The binder covers a mostly helical surface of a DUF4325 domain-containing protein from Methanobrevibacter, where exposed aromatic rings lie among polar and positively charged side chains. It is a 93-residue minibinder that meets this surface with its second and third helices.

Target sequence: MKTIIIKDLINHSLESNFAAYELFDVINQCPEEDIIIDFTDVTFISRSFAQAYFSKKIKCGKNINEINLSGEAKDFFNTIRRNFE

Starting binder sequence: NIILDNLRIEAEKKAEAILDEGEALLLAADPNDKPGKRHILFIYLMKIDDLLEAFYNDLKAAGATKAQIKEKYDQVFEKVFPRIDKLQAIVDQ

Backbone model:
């Protein structure tokens, strides 16, 4: 199991699909099959990040779980998630 | 930059074609078949995201700076995301 603290890897504000590409480059290089993405202190998620994230997640094949996302950012992220289920 | 503008125009044309096709399929679908409509939306969002990633890579290969990439992306997103919202609304009806 590998935990990635996304604020430390990227930023507290996830403003573009470029950030999602960078994140999944890291995920795909991990040997672990179980990945946790820790959204602690993330304050903003753009639509372009969320779409790219879930598009990449569906293709990745690993067991990826998201934790510590809260508030409006969580609600928006989950709205986009539904389109990729 | 003429090269970067041509890449943007081509990305917009390709996105428009994908969105037009997705919209036509959603409008023709059984409005009561929510799983079927969601599946159509899923397919076309994947196509859009593949297109946008290819566009990003094309801008990098053309030597675009980070600022130029952001500028061209913002221009494409401005046209694309309202169309995605429309497709979502069709699915949700």
């Amino acid at each position: 199991m590998k935990t990635i603290i996304i604020k430390d890897l990227i930023n507290h504000s996830l403003e573009s699909n470029f950030a999602a590409y960078e994140l999944f480059d890291v995920i795909n290089q991990c040997p672990e099959e179980d990945i946790i993405i820790d959204f602690t202190d993330v304050t903003f998620i753009s639509r372009s990040f969320a779409q790219a994230y879930f598009s990449k997640k569906i293709k990745c094949g690993k067991n990826i779980n998201e934790i510590n996302l809260s508030g409006e950012a969580k609600d928006f992220f989950n709205t986009i998630r539904r389109n990729f289920e | 930059n003429i090269i970067l503008d041509n890449l943007r125009i081509e990305a917009e044309k390709k996105a428009e074609a994908i969105l037009d096709e997705g919209e036509a399929l959603l409008l023709a679908a059984d409005p009561n078949d929510k799983p079927g409509k969601r599946h159509i939306l899923f397919i076309y969002l994947m196509k859009i995201d593949d297109l946008l990633e290819a566009f990003y890579n094309d801008l990098k290969a053309a030597g675009a700076t980070k600022a130029q990439i952001k500028e061209k992306y913002d221009q494409v997103f401005e046209k694309v995301f309202p169309r995605i919202d429309k497709l979502q609304a069709i699915v949700d009806q």

Nothing here is measured: every structure and every change in binding is a model's prediction. Each variant carries one binder mutation and is compared with the template, meaning the best design so far.

Problem: Does mutating glutamate 53 to glycine hurt binding? In helix 2, Glu53 forms a salt bridge with the target's Lys56, lies against its Tyr21 and makes a backbone hydrogen bond to that tyrosine.

Solution: Yes, it is predicted to hurt, and the template stays. The variant cannot be placed reliably on the target. Glycine offers neither charge nor packing surface, and it may also loosen the helix.

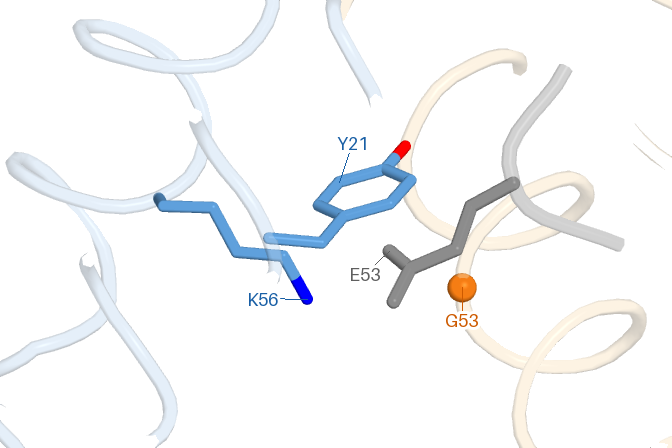
Glutamate 53 to glycine, with the old side chain in gray, the new residue in orange and the target's Tyr21 and Lys56 in blue. Only one of the repeated predictions is pictured each time, with dashes for its possible hydrogen bonds; the text counts only contacts that most of the models share.

Problem: Is complex formation favoured or disfavoured by asparagine 32 to aspartate? Asn32 sits in a binder loop and has no lasting contact with the target.

Solution: Neither; predicted formation is about the same, and the template is kept. Aspartate finds no steady partner either, so the added charge is probably too remote to matter.

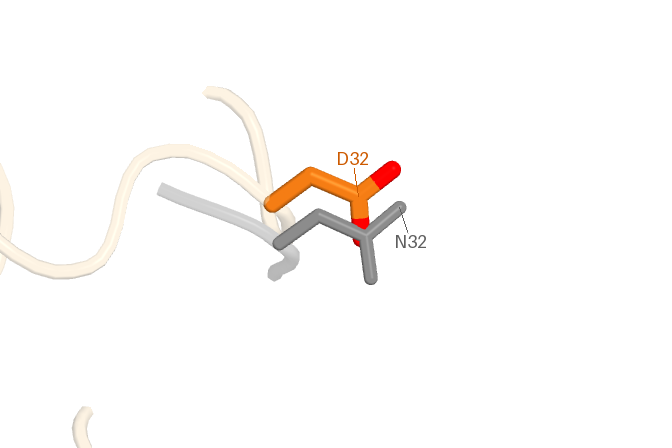
Asparagine 32 to aspartate, with no target residue near enough to draw.

Problem: Would tyrosine 56 to methionine compromise the binder's hold? Tyr56, in helix 2, rests against the target's Phe18 and Tyr21.

Solution: Yes, the hold is expected to weaken, so Tyr56 stays. No dependable bound arrangement emerges. A flexible methionine is probably a poor substitute for a broad, rigid ring against two aromatic partners.

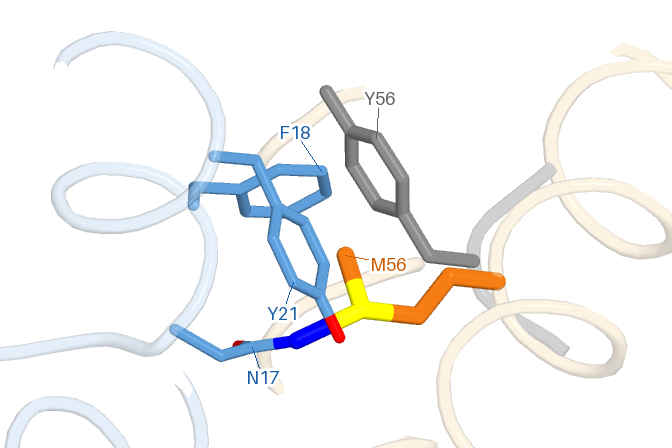
Tyrosine 56 to methionine, beside the target's Asn17, Phe18 and Tyr21.

Problem: What does isoleucine 69 to leucine do to affinity? Ile69, in helix 3, touches the target's Phe18.

Solution: Nothing meaningful; computed affinity holds steady, and the template keeps Ile69. Leucine meets the same ring, which suggests that this contact accepts either branching pattern.

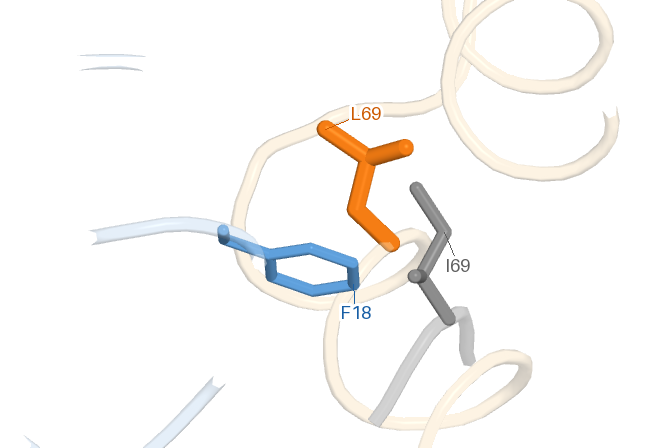
Isoleucine 69 to leucine, beside the target's Phe18.

Problem: How does threonine in place of phenylalanine 42 compare with the template? Phe42, in helix 2, packs against the target's Ile58 and Phe84.

Solution: Predicted binding is comparable, and the mutation is not carried forward. Thr42 loses Ile58, keeps Phe84 and hydrogen-bonds to the target's backbone at Asn83 and Glu85. The polar contacts may offset the lost packing.

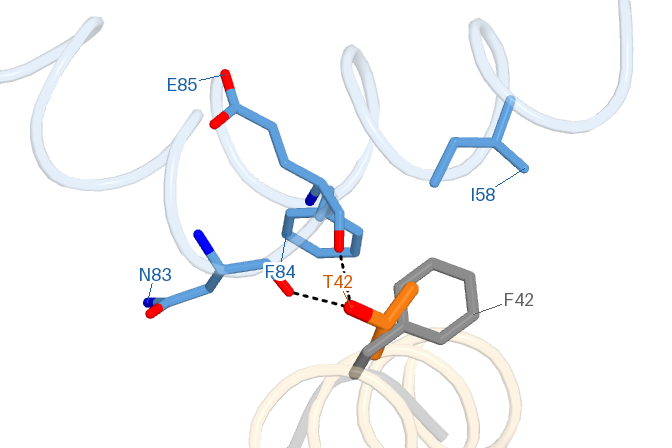
Phenylalanine 42 to threonine, with the target's Ile58, Asn83, Phe84 and Glu85.

Problem: Should aspartate 50 to tyrosine go into the affinity-maturation round? Asp50, in helix 2, forms a salt bridge with the target's Lys59.

Solution: No; it is predicted to undermine binding. The model gives no trustworthy complex. Tyrosine cannot supply the lysine's countercharge, and its bulk may be hard to accommodate.

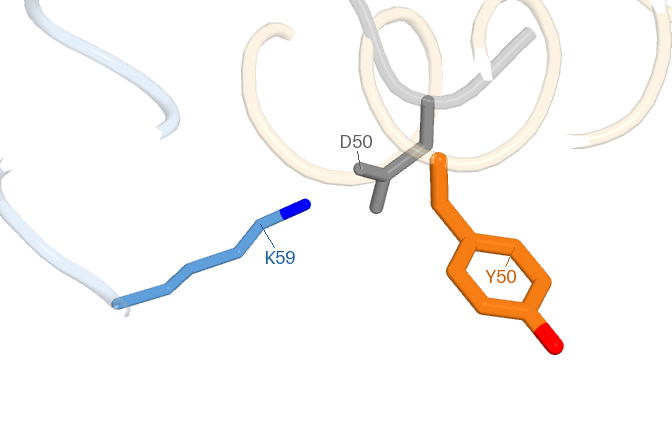
Aspartate 50 to tyrosine, near the target's Lys59.

Problem: Does methionine 46 to leucine hurt binding? Met46, in helix 2, nestles among the target's Ser55, Ile58, Lys59 and Phe84.

Solution: Yes, modelled binding suffers, and Met46 stays. The variant's position on the target is uncertain. Leucine is also hydrophobic, but it is shorter and branched, so this site may depend on methionine's reach and flexibility.

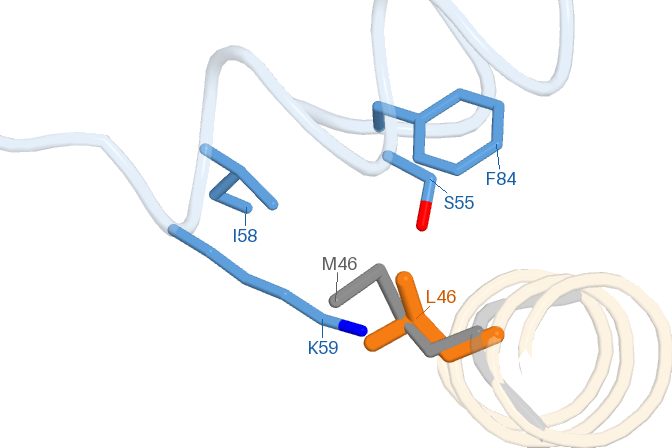
Methionine 46 to leucine, among the target's Ser55, Ile58, Lys59 and Phe84.

Problem: Is complex formation favoured or disfavoured by glutamate 53 to leucine? Glu53 engages the target's Tyr21 and pairs with its Lys56.

Solution: Disfavoured in the prediction, so Glu53 remains. No convincing binding mode appears. Leucine suits a helix and offers packing surface, yet it falls short as glycine does, which points to the lost charge pair as the likely shared cause.

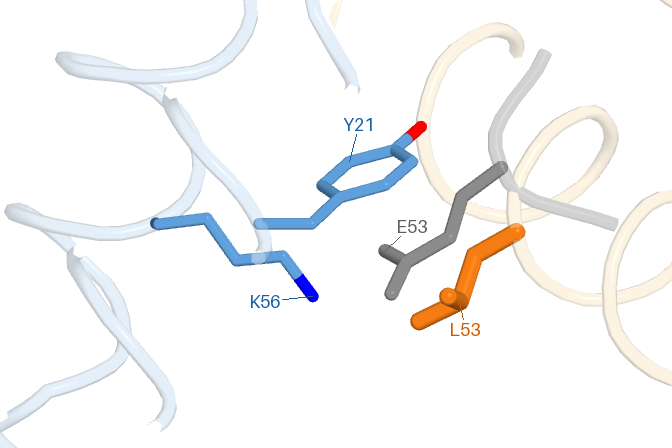
Glutamate 53 to leucine, with the target's Tyr21 and Lys56.

Problem: Would phenylalanine 42 to leucine compromise the binder's hold? The ring of Phe42 leans on the target's Ile58 and Phe84.

Solution: Unlikely; the hold is predicted to tighten greatly, and this variant becomes the template. Leu42 touches only Phe84, and the binder's Met46 loses contact with the target's Ser55. A smaller hydrophobic group may settle more easily here, but the contacts do not explain so large a gain.

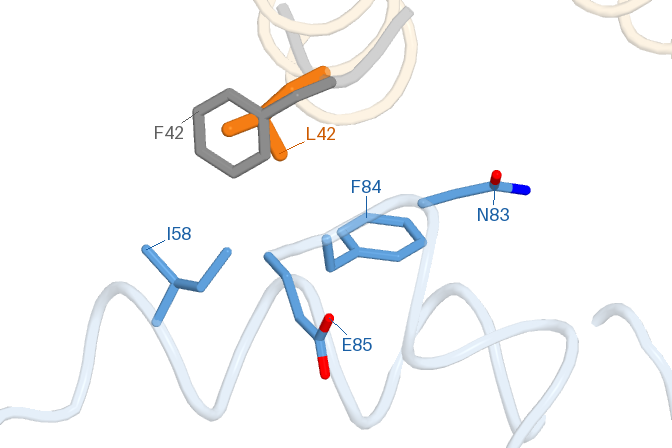
Phenylalanine 42 to leucine, with the target's Ile58, Asn83, Phe84 and Glu85.

Problem: What does leucine 52 to tyrosine do to affinity? Leu52, in helix 2, only grazes the target's Asn17 and Tyr21.

Solution: It lowers predicted affinity sharply, and Leu52 stays. The model cannot seat the variant with any certainty. A large ring may crowd the interface or disturb the packing of the binder's own helices: light contact need not mean spare room.

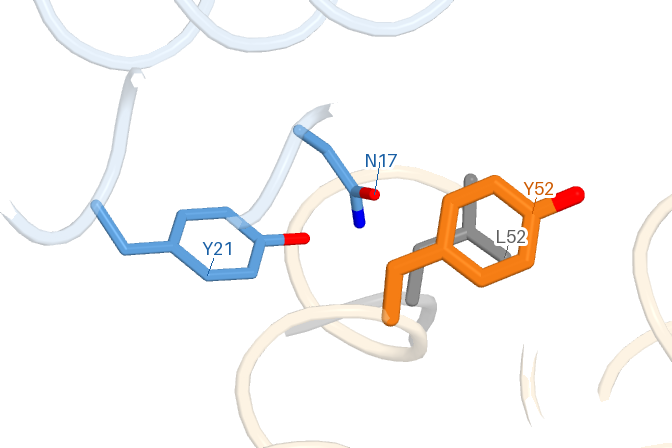
Leucine 52 to tyrosine, near the target's Asn17 and Tyr21.

Problem: What is the expected outcome of aspartate 49 to glutamine relative to the template? Asp49, in helix 2, lies against the target's Gln51 and Ser55.

Solution: Predicted binding is greatly improved, and Gln49 joins Leu42 in the template. It keeps both contacts, hydrogen-bonds to Gln51 and reaches the target's Phe84. The binder's Met46 regains Ser55, while its Tyr73 loses a hydrogen bond to the target's Asn17. A longer, neutral amide probably spans the gap better and avoids burying an unpaired charge.

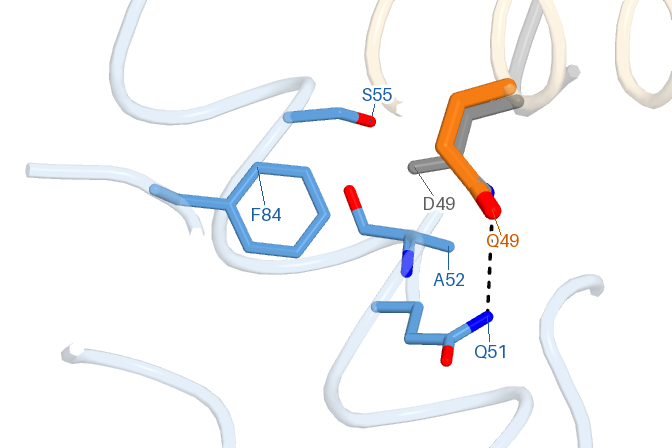
Aspartate 49 to glutamine, with the target's Gln51, Ala52, Ser55 and Phe84.

Problem: Should leucine 45 to phenylalanine go into the affinity-maturation round? Leu45, in helix 2, sits against the target's Asn83 and Phe84.

Solution: No; it severely undermines computed binding. Phe45 keeps both partners, but the binder's Gln49 loses its hydrogen bond to the target's Gln51, and the binder's Phe77 and Phe81 leave the target's Ser48. The larger ring may act as a wedge that shifts distant parts of the interface.

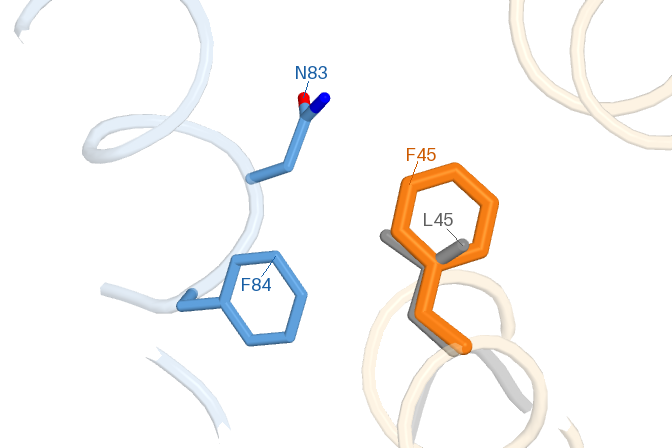
Leucine 45 to phenylalanine, beside the target's Asn83 and Phe84.

Problem: Does isoleucine 84 to glutamate hurt binding? The binder's Ile84, in helix 3, just brushes the target's Arg47 and Gln51.

Solution: No, it is predicted to help, and Glu84 enters the template. It forms a salt bridge with Arg47 and a hydrogen bond with Gln51, while the binder's Gln49 moves its hydrogen bond from Gln51 to the backbone of the target's Ala52. A carboxylate likely complements these polar neighbours better than a hydrocarbon can.

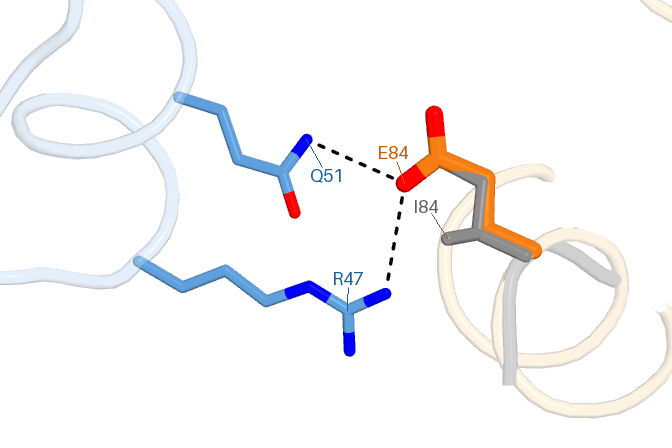
Isoleucine 84 to glutamate, with the target's Arg47 and Gln51.

Problem: Is complex formation favoured or disfavoured by glutamine 49 to asparagine? Gln49 now touches the target's Gln51 and Ser55 and hydrogen-bonds to its backbone at Ala52.

Solution: Disfavoured according to the model, so Gln49 stays. Asn49 keeps the packing but bonds to the backbone of Gln51 instead, and the binder's Met46 loses Ser55. Since both residues are neutral amides, the extra reach of glutamine appears to matter.

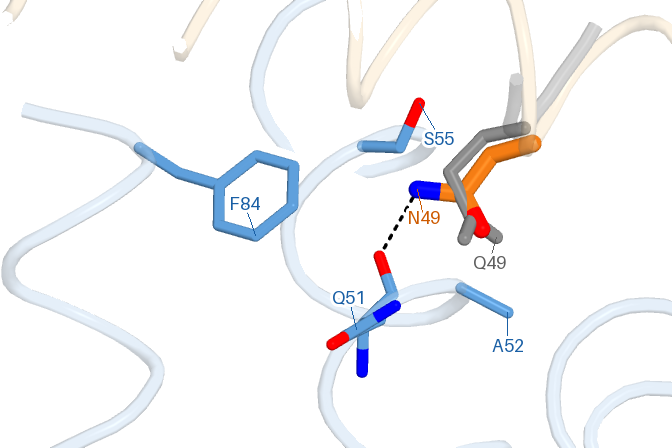
Glutamine 49 to asparagine, with the target's Gln51, Ala52, Ser55 and Phe84.

Problem: Would arginine 38 to glutamine compromise the binder's hold? Arg38, in helix 2, hydrogen-bonds to the backbone of the target's Arg82.

Solution: Unlikely; the predicted hold stays about the same, and the template is unchanged. Gln38 has no persistent contact with the target, so that hydrogen bond seems to contribute little.

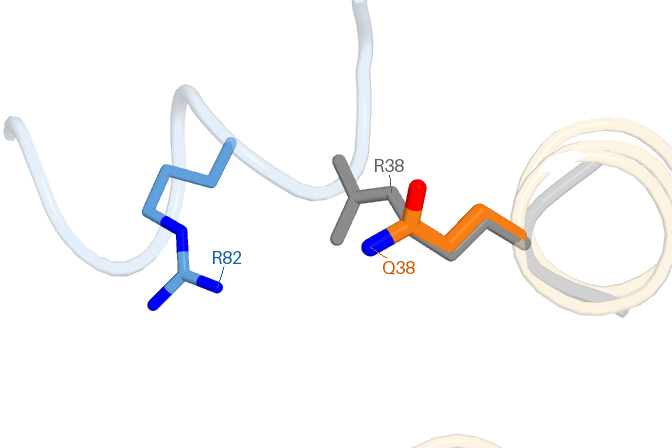
Arginine 38 to glutamine, near the target's Arg82.

Problem: What does leucine 42 to phenylalanine do to affinity? Leu42 rests on the target's Phe84, and the mutation restores the starting residue.

Solution: Nothing meaningful; modelled affinity holds steady, and Leu42 is retained. Phe42 touches the target's Ile58, Phe84 and Glu85. Leucine's earlier advantage does not show now that the binder carries Gln49 and Glu84, which suggests that the preference here depends on the rest of the interface.

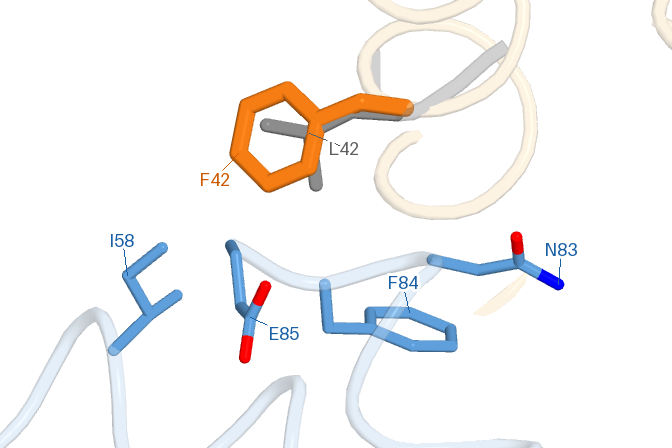
Leucine 42 to phenylalanine, with the target's Ile58, Asn83, Phe84 and Glu85.

Problem: How is tyrosine 73 to asparagine expected to fare against the template? Tyr73, in helix 3, lies over the target's Asn17 and Phe18.

Solution: Predicted binding is comparable, and Tyr73 stays. Asn73 trades that packing for a hydrogen bond to Asn17, and the binder's Lys66 comes to rest on Phe18. Together these may make up for the missing ring.

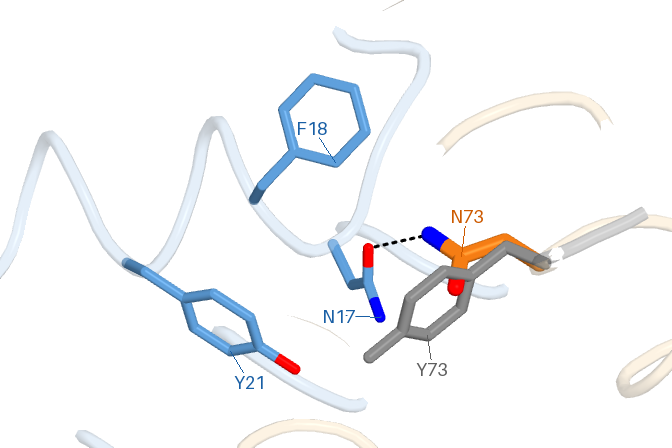
Tyrosine 73 to asparagine, with the target's Asn17, Phe18 and Tyr21.

Problem: Should arginine 38 to aspartate go into the affinity-maturation round? Arg38 reaches the target's backbone at Arg82 with a hydrogen bond.

Solution: No; predicted binding falls steeply, and no reliable complex is found. Glutamine gives up the same bond harmlessly, so its loss does not explain the result. The negative charge or aspartate's poor fit in a helix may be responsible.

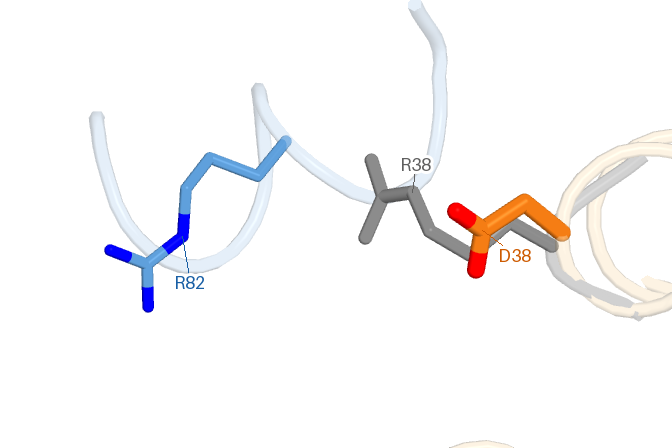
Arginine 38 to aspartate, laid onto the template's pose, near the target's Arg82.

Problem: Does methionine 46 to serine hurt binding? Met46 fills the space between the target's Ser55, Ile58, Lys59 and Phe84.

Solution: Yes, it is predicted to hurt badly, and Met46 stays. Ser46 only skims Ser55, Ile58 and Phe84. The binder's Tyr73 regains its hydrogen bond to the target's Asn17, but its Phe81 leaves the target's Ser48 and its Glu84 loses the salt bridge to the target's Arg47. Small, polar serine probably leaves the site underfilled, consistent with the need for reach that leucine suggests.

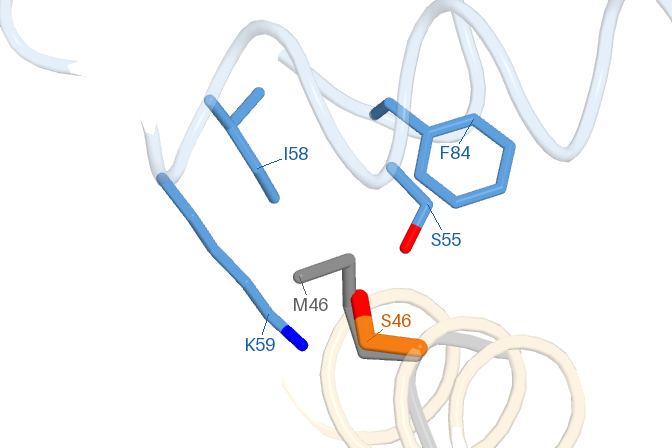
Methionine 46 to serine, among the target's Ser55, Ile58, Lys59 and Phe84.

The best design overall carries phenylalanine 42 to leucine, aspartate 49 to glutamine and isoleucine 84 to glutamate. It is predicted to bind far better than the start, and its interface is modelled with confidence.

Final binder sequence: NIILDNLRIEAEKKAEAILDEGEALLLAADPNDKPGKRHILLIYLMKIQDLLEAFYNDLKAAGATKAQIKEKYDQVFEKVFPREDKLQAIVDQ

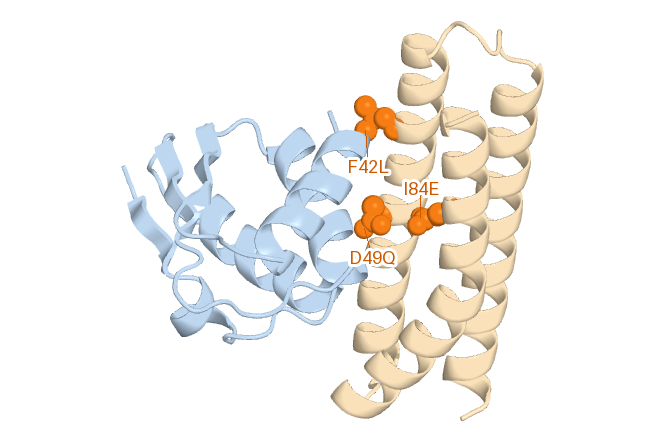
The whole final complex, with the target in pale blue, the binder in pale orange and the side chains that differ from the start as orange spheres.

Against this target, the predictions favour hydrophobic side chains of well-matched size around the target's Phe84: a long, flexible methionine at binder position 46 and leucine at 45. Leucine also suits binder position 42, although its edge over phenylalanine depends on context. The target's Phe18 and Tyr21 are better served by tyrosine than by methionine at binder position 56.

For the polar contacts, the predictions favour acidic binder residues at 50, 53 and 84, facing the target's Lys59, Lys56 and Arg47 respectively, and the long, neutral amide of glutamine at binder position 49. Positions 32, 69 and 73 of the binder tolerate the substitutions tried. The binder changes they advise against are larger rings at 45 or 52, shorter side chains at 46 or 49, loss of the acids at 50 or 53, loss of the ring at 56, and aspartate at 38.